Shaping a nanobody against a GTP pyrophosphokinase

The starting design is a 113-residue nanobody modelled against a GTP pyrophosphokinase from Bacillota, possibly just one domain of the enzyme.

Target sequence: MNMLYLAFKISKKYHKGQKDKGGEDYFLHPLAVAKRVTTREEKITALLHDTLEDTSLTEEELLSFGFEKKIVDAVVLLTQKKEISRQEYLSKIKNDPLARTVKLADLSHNSEISRIPEPTKKDIERVEKYKREIEYLKGHLL

Starting nanobody: QVQLQESGGGLVQPGGSLRLSCAASGTISSLRNMGWYRQAPGKERELVASIMRRDITIYAESVEGRFTISRDNVKNTLYLQMNSLKPEDTAMYYCRDLTTGSWGQGTQVTVSS

Co-folded model of the target and the binder:
Amino acid sequence: MNMLYLAFKISKKYHKGQKDKGGEDYFLHPLAVAKRVTTREEKITALLHDTLEDTSLTEEELLSFGFEKKIVDAVVLLTQKKEISRQEYLSKIKNDPLARTVKLADLSHNSEISRIPEPTKKDIERVEKYKREIEYLKGHLL
Amino acid sequence: QVQLQESGGGLVQPGGSLRLSCAASGTISSLRNMGWYRQAPGKERELVASIMRRDITIYAESVEGRFTISRDNVKNTLYLQMNSLKPEDTAMYYCRDLTTGSWGQGTQVTVSS
């Protein structure tokens, strides 16, 4: 079976019924992130990157489907946990080329979605935070 | 340790149906993650269908709409209902406990006129 197609089916199935803040199917987000990356491994990782965070899918289940460990590890890194600070989370992502590439695409997409005609102060602050995180992951900030 | 035994394979004409069974015995961790795989001659073993926690199912593109995976936790049995069979479905079919990695011995399905 084509593992890219399997990742697409898994992501679509597990995100089924979820909506973003605008009422669109949440699955459109991992699909958009996948379109912003280039390699097969990056696209698979992008399609799956929110499945451990936002769905019932588990790391064990990803491995059981036969995804490579490097991909599953990247998805684990991309999953924010309550006990880990945002800084620690991004630091670990920065050190994994696959996770870093996907997170950069994720942040880029989220930064564009925040172009609201009348953005609140919180919206502006969130976009500026994402821009700083992008620069950090690229190695331009400490 | 889980032991898996498939049954229900056979010879069938194109357009026909078969129902495969996979009886599980011994210690099974949860019947949480189960799958059917198939291997045609000269090809690698491929995932056909899986059933995960909360009965979430995934199908290979080539069988979607024609095959249905299900399980009966009382009978400790996994099923694959195969409808509208085609010659390209000819293969040895294996059930697998995806959590443990255990395989059954397989059952042959042959679709030929």
């Amino acid at each position: 079976m084509n593992m890219l197609y399997l990742a697409f089916k898994i992501s679509k199935k597990y995100h089924k019924g979820q909506k973003d803040k605008g009422g669109e199917d949440y699955f459109l987000h991992p699909l958009a992130v996948a379109k912003r990356v280039t390699t097969r491994e990056e696209k698979i990782t992008a399609l799956l990157h929110d499945t451990l965070e936002d769905t019932s899918l588990t790391e064990e289940e990803l491995l059981s489907f036969g995804f490579e460990k490097k991909i599953v590890d990247a998805v684990v890194l991309l999953t924010q946990k309550k006990e880990i600070s945002r800084q620690e989370y991004l630091s670990k992502i920065k050190n994994d080329p696959l996770a870093r590439t996907v997170k950069l695409a994720d942040l880029s997409h989220n930064s564009e979605i925040s172009r609201i005609p009348e953005p609140t102060k919180k919206d502006i602050e969130r976009v500026e935070k994402y821009k700083r995180e992008i620069e950090y992951l690229k190695g331009h900030l400490l | 340790q889980v032991q898996l035994q498939e049954s229900g394979g056979g010879l069938v004409q194109p357009g026909g149906s078969l129902r495969l069974s996979c009886a599980a015995s011994g210690t099974i961790s949860s019947l949480r993650n189960m799958g059917w795989y198939r291997q045609a001659p000269g090809k690698e073993r491929e995932l056909v269908a899986s059933i995960m926690r909360r009965d979430i199912t995934i199908y290979a593109e080539s069988v979607e709409g024609r095959f249905t995976i299900s399980r009966d936790n009382v009978k400790n049995t996994l099923y694959l209902q195969m409808n509208s069979l085609k010659p390209e479905d000819t293969a040895m079919y294996y059930c697998r406990d995806l959590t443990t990695g255990s395989w059954g011995q397989g059952t042959q399905v042959t679709v030929s006129s």

Residues are numbered sequentially along each chain, without an antibody numbering scheme. All structures and outcomes here are computed, and none has been checked by experiment.

The nanobody sits on a mostly helical surface, chiefly through CDR2. Its Met52, Ile56 and Ile58 together cover target Lys9, Ile10, Lys13, Tyr14, Glu61 and Phe65. Its Arg32, Arg53 and Glu64 form salt bridges with target Glu60, Glu61 and Lys9, respectively. Each trial changes one nanobody residue in the baseline, the best design so far.

1. Problem: In CDR2, Ile56 rests against target Lys13 and Tyr14. What does changing isoleucine 56 to tyrosine do? Solution: Predicted affinity falls sharply. The model cannot place the variant reliably, perhaps because the ring is too large for this spot.

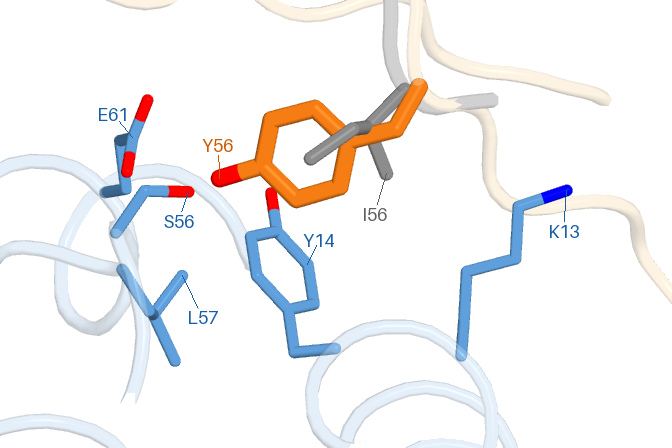
Isoleucine 56 to tyrosine, overlaid on the baseline pose near target Lys13, Tyr14 and Glu61, with the old side chain gray, the new one orange and target residues blue. Here and below, any dashes link polar atoms that lie close in one sampled model; the discussion ignores those that don't recur across predictions.

2. Problem: Tyr59 in CDR2 grazes target Met1 and Lys9. How does tyrosine 59 to tryptophan fare? Solution: It badly underperforms in silico. No dependable binding arrangement emerges, and the larger double ring may be hard to accommodate.

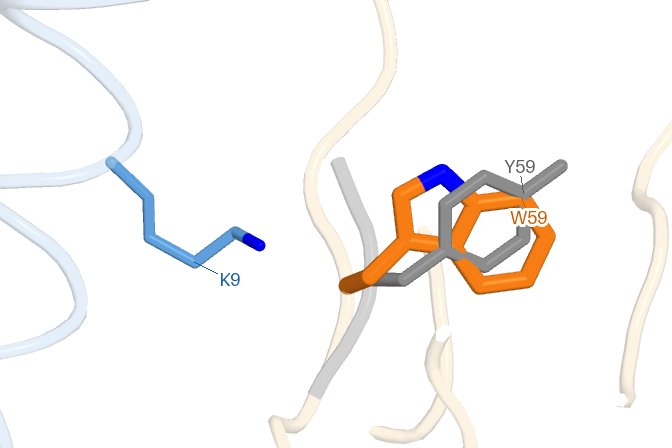
Tyrosine 59 to tryptophan, overlaid on the baseline pose beside target Lys9.

3. Problem: Thr99 in CDR3 makes only slight contact with target Glu60. What follows from threonine 99 to tyrosine? Solution: Computed binding goes down steeply. The nanobody's placement becomes uncertain, possibly because this edge of the interface suits a short side chain.

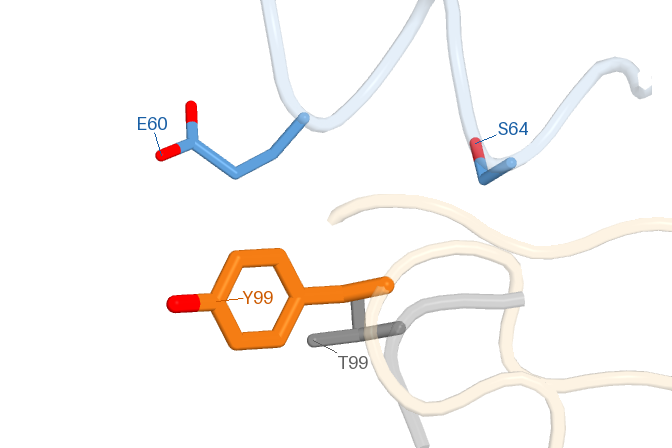
Threonine 99 to tyrosine, with target Glu60 and Ser64.

4. Problem: Met52 in CDR2 lies against target Glu61 and Phe65. What happens with methionine 52 to threonine? Solution: The change is predicted to be highly damaging, with no convincing docked structure. Short, polar threonine probably cannot replace methionine's long, flexible reach toward the phenyl ring.

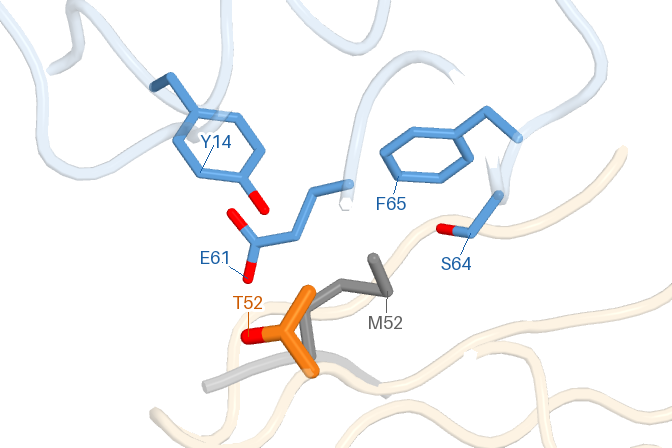
Methionine 52 to threonine, overlaid on the baseline pose near target Tyr14, Glu61, Ser64 and Phe65.

5. Problem: Thr57 in CDR2 just brushes target Lys13. What is the effect of threonine 57 to serine? Solution: It is predicted to diminish binding greatly, and the model settles on no clear orientation. Such a light contact hardly explains this, though threonine's branch may help hold the backbone in shape.

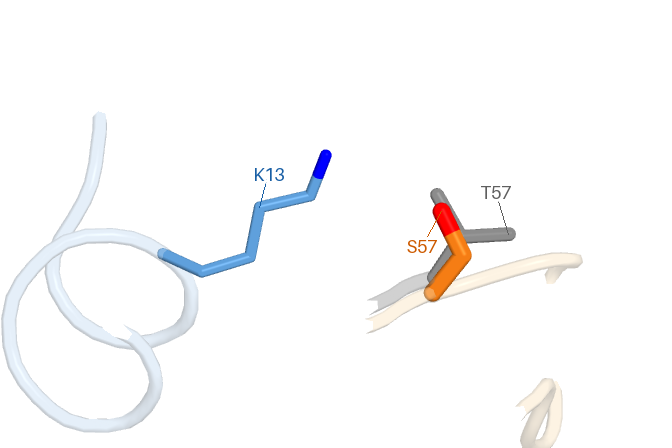
Threonine 57 to serine, overlaid on the baseline pose beside target Lys13.

6. Problem: Arg54 in CDR2 leans on Ser56 in a target loop. How does arginine 54 to lysine compare? Solution: It outperforms in silico and joins the baseline. Lysine keeps both the positive charge and the Ser56 contact. Its slimmer tip may fit more easily, but the contacts do not explain the gain.

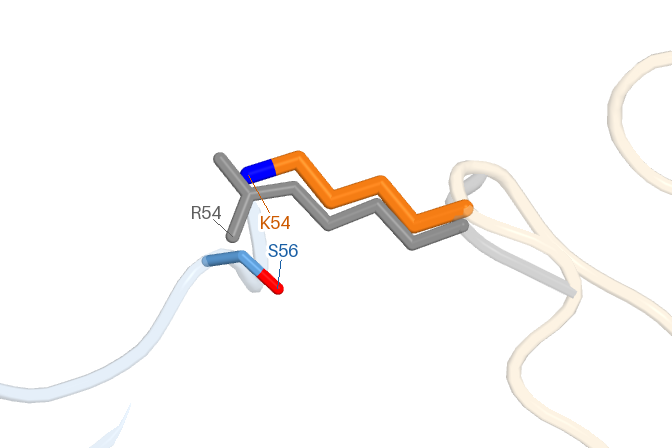
Arginine 54 to lysine, with target Ser56.

7. Problem: With Lys54 in place, Thr99 still skims target Glu60. What does threonine 99 to lysine bring? Solution: Predicted affinity falls, so threonine stays. Lysine does lie against Glu60, but pinning down a long, flexible side chain may cost more than the contact returns.

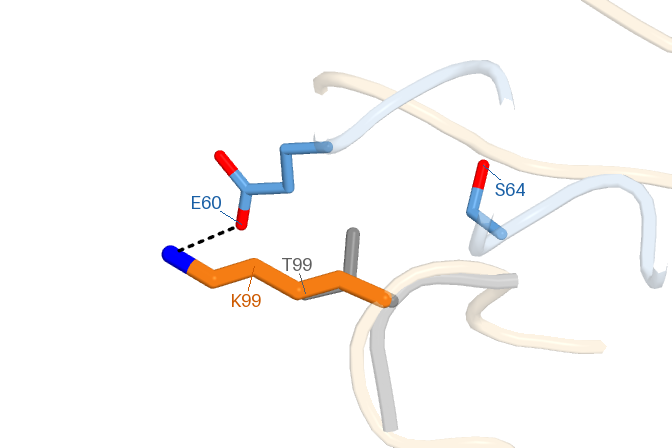
Threonine 99 to lysine, with target Glu60 and Ser64.

8. Problem: Ile56 still sits against target Lys13 and Tyr14. How does isoleucine 56 to tyrosine behave alongside Lys54? Solution: Computed binding again goes far down, without a trustworthy placement. The repeat supports the idea that room here is limited.

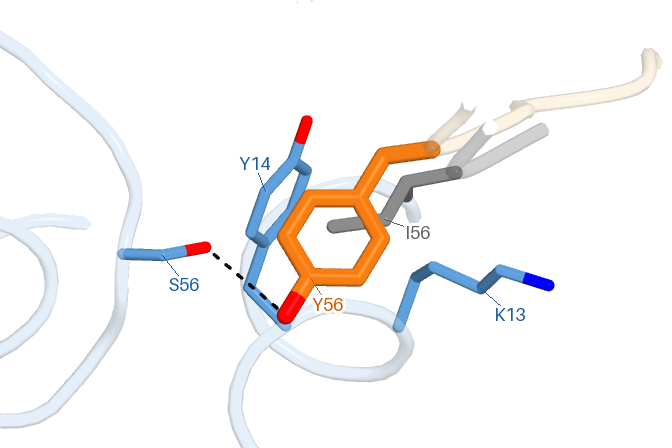
Isoleucine 56 to tyrosine, with target Lys13, Tyr14 and Ser56.

9. Problem: Leu98 in CDR3 lightly touches target Ser64 in this baseline. What comes of leucine 98 to histidine? Solution: The variant underperforms by a wide margin in silico and cannot be positioned with confidence. A flat, polar ring may be a poor substitute for leucine's nonpolar shape.

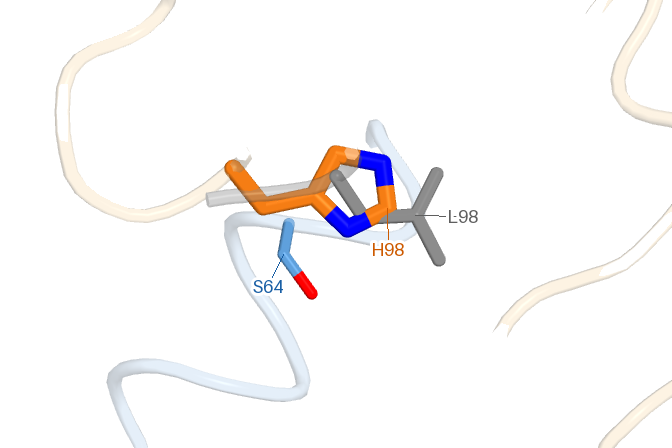
Leucine 98 to histidine, with target Ser64.

10. Problem: Asn33 in CDR1 has a glancing contact with target Glu61. What about asparagine 33 to isoleucine? Solution: This is predicted to be severely damaging. Isoleucine presses against target Glu60 and Glu61, probably crowding their charged groups with a side chain that offers no hydrogen bonds.

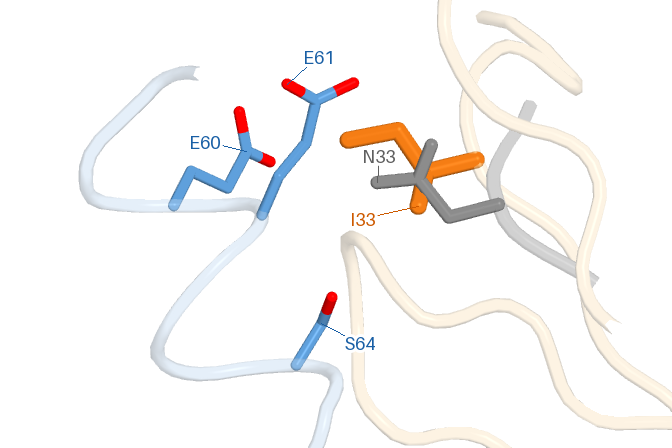
Asparagine 33 to isoleucine, with target Glu60, Glu61 and Ser64.

11. Problem: Tyr59 now grazes only target Lys9. What does tyrosine 59 to phenylalanine change? Solution: It is predicted to be tolerated, with no clear gain, so tyrosine stays. The ring brushes target Tyr5, the nanobody's Asn33 gains a hydrogen bond to target Glu61, and its Ile56 loses touch with target Lys13. Given the tryptophan result, ring size seems to matter more than the hydroxyl.

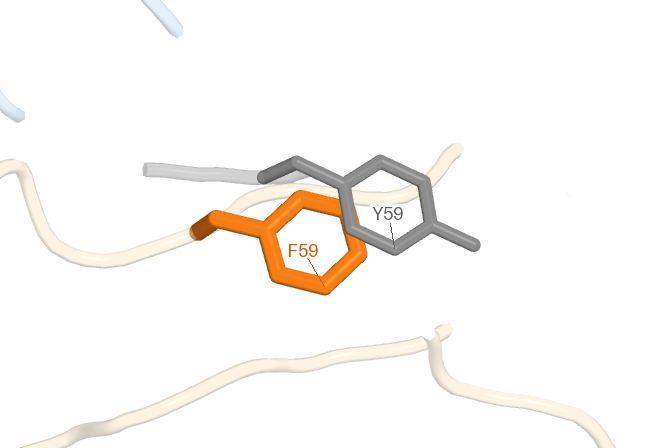
Tyrosine 59 to phenylalanine, with no target residue close enough to draw.

12. Problem: Ile56 continues to contact target Lys13 and Tyr14. Where does isoleucine 56 to valine lead? Solution: It is predicted to boost binding, and Val56 joins Lys54 in the baseline. Valine keeps both contacts with one carbon fewer. The nanobody's Asn33 gains a hydrogen bond to target Ser64, and its Arg53 a backbone hydrogen bond with target Glu61, suggesting that less bulk lets it seat better.

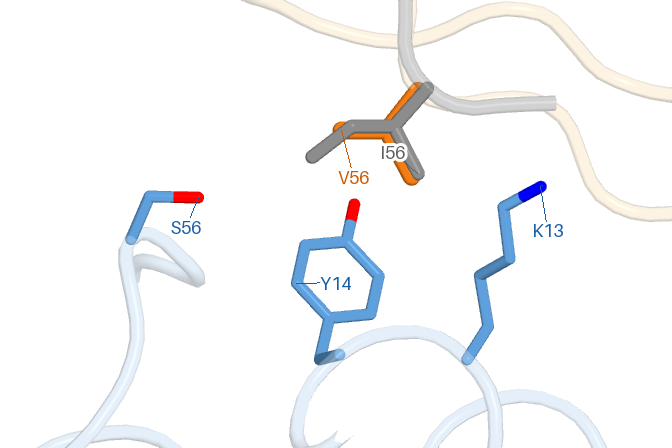
Isoleucine 56 to valine, with target Lys13, Tyr14 and Ser56.

13. Problem: Asn33 now hydrogen-bonds to target Ser64. How does asparagine 33 to alanine perform? Solution: Computed binding goes down. Alanine makes no lasting target contact, and the nanobody's Arg53 loses its backbone bond with target Glu61. New hydrogen bonds elsewhere, including nanobody Tyr37 to the target Ser64 backbone, do not compensate. Together with isoleucine, this suggests that position 33 needs a polar group.

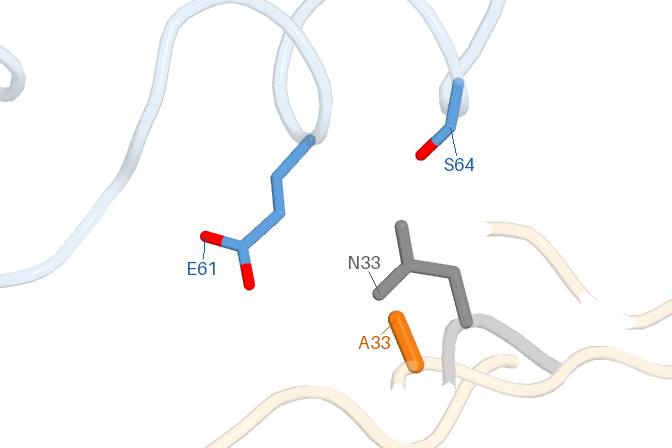
Asparagine 33 to alanine, with target Glu61 and Ser64.

14. Problem: Thr99 now skims target Glu60 and Ser64. What does threonine 99 to lysine do alongside Val56? Solution: It underperforms in silico. Lysine forms a salt bridge with Glu60, but the bond from nanobody Asn33 to target Ser64 disappears. As with the earlier changes here, extra length may disturb the local fit.

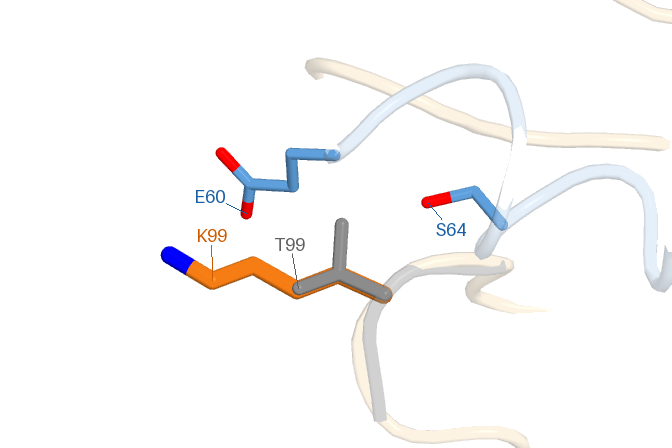
Threonine 99 to lysine, with target Glu60 and Ser64.

15. Problem: Arg32 in CDR1, initially paired with target Glu60, has no persistent target contact in this baseline. What results from arginine 32 to leucine? Solution: Predicted affinity falls. Leucine makes no lasting contact either. Nanobody Thr57 gains a hydrogen bond to target Lys13, but Asn33 loses its bond to target Ser64, and Arg53 loses its packing and backbone bond with target Glu61. Arginine may help indirectly, through loop shape or attraction to this acidic patch.

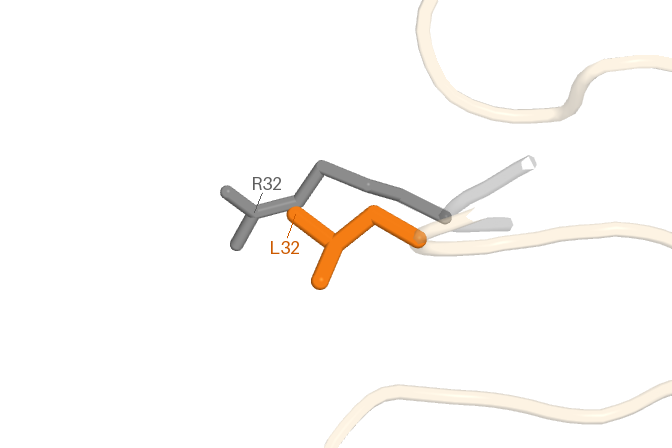
Arginine 32 to leucine, with no target residue close enough to draw.

16. Problem: Met52 still lies against target Glu61 and Phe65. How does methionine 52 to threonine fare with Lys54 and Val56 present? Solution: It is again predicted to diminish binding drastically, leaving no credible placement. Methionine's nonpolar reach appears important in both settings.

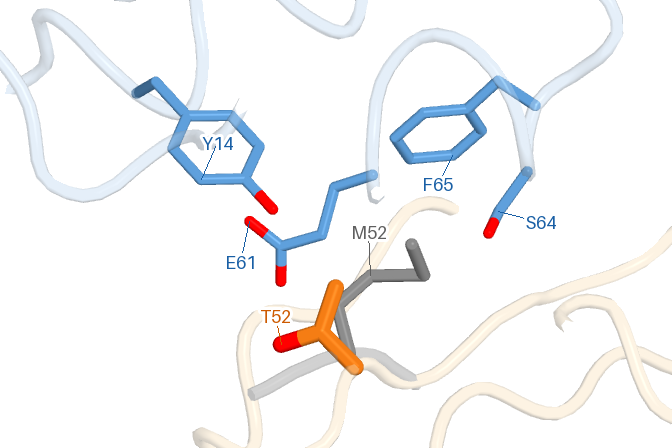
Methionine 52 to threonine, overlaid on the baseline pose near target Tyr14, Glu61, Ser64 and Phe65.

The best design comes from trial 12 and carries arginine 54 to lysine and isoleucine 56 to valine. It far outperforms the start in silico, though confidence in its predicted interface is only moderate.

Final nanobody: QVQLQESGGGLVQPGGSLRLSCAASGTISSLRNMGWYRQAPGKERELVASIMRKDVTIYAESVEGRFTISRDNVKNTLYLQMNSLKPEDTAMYYCRDLTTGSWGQGTQVTVSS

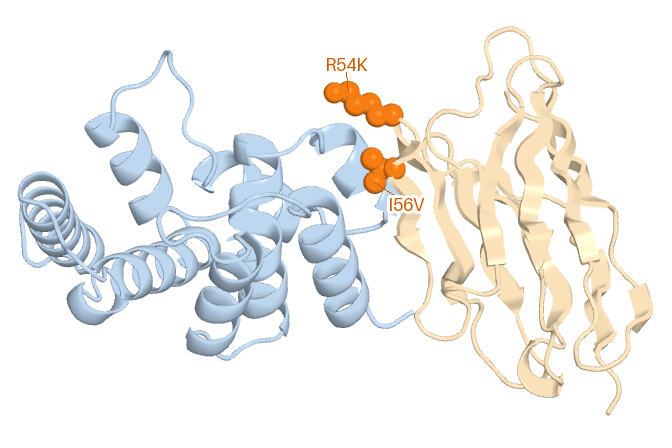
The whole final complex, with the target pale blue, the nanobody pale orange and the changed side chains as orange spheres.

For this target, the predictions favor a nonpolar CDR2 core: long Met52 against target Glu61 and Phe65, compact Val56 against target Lys13 and Tyr14, and Ile58 across target Lys9, Ile10, Lys13 and Phe65. Polar contacts surround it, linking nanobody Arg53 to target Ser56 and Glu61, nanobody Asn33 to target Ser64, nanobody Glu61 to target Tyr5, and nanobody Glu64 to target Lys9. Of these nanobody positions, 53, 58, 61 and 64 are supported by modelled contacts alone.

The predictions also favor lysine at nanobody position 54, a single aromatic ring at 59, and keeping Arg32, Thr57, Leu98 and Thr99. They argue against shortening Met52 to threonine, making position 33 nonpolar, or adding bulk at 56, 59 or 99, even when, as at 99, it brings a new salt bridge.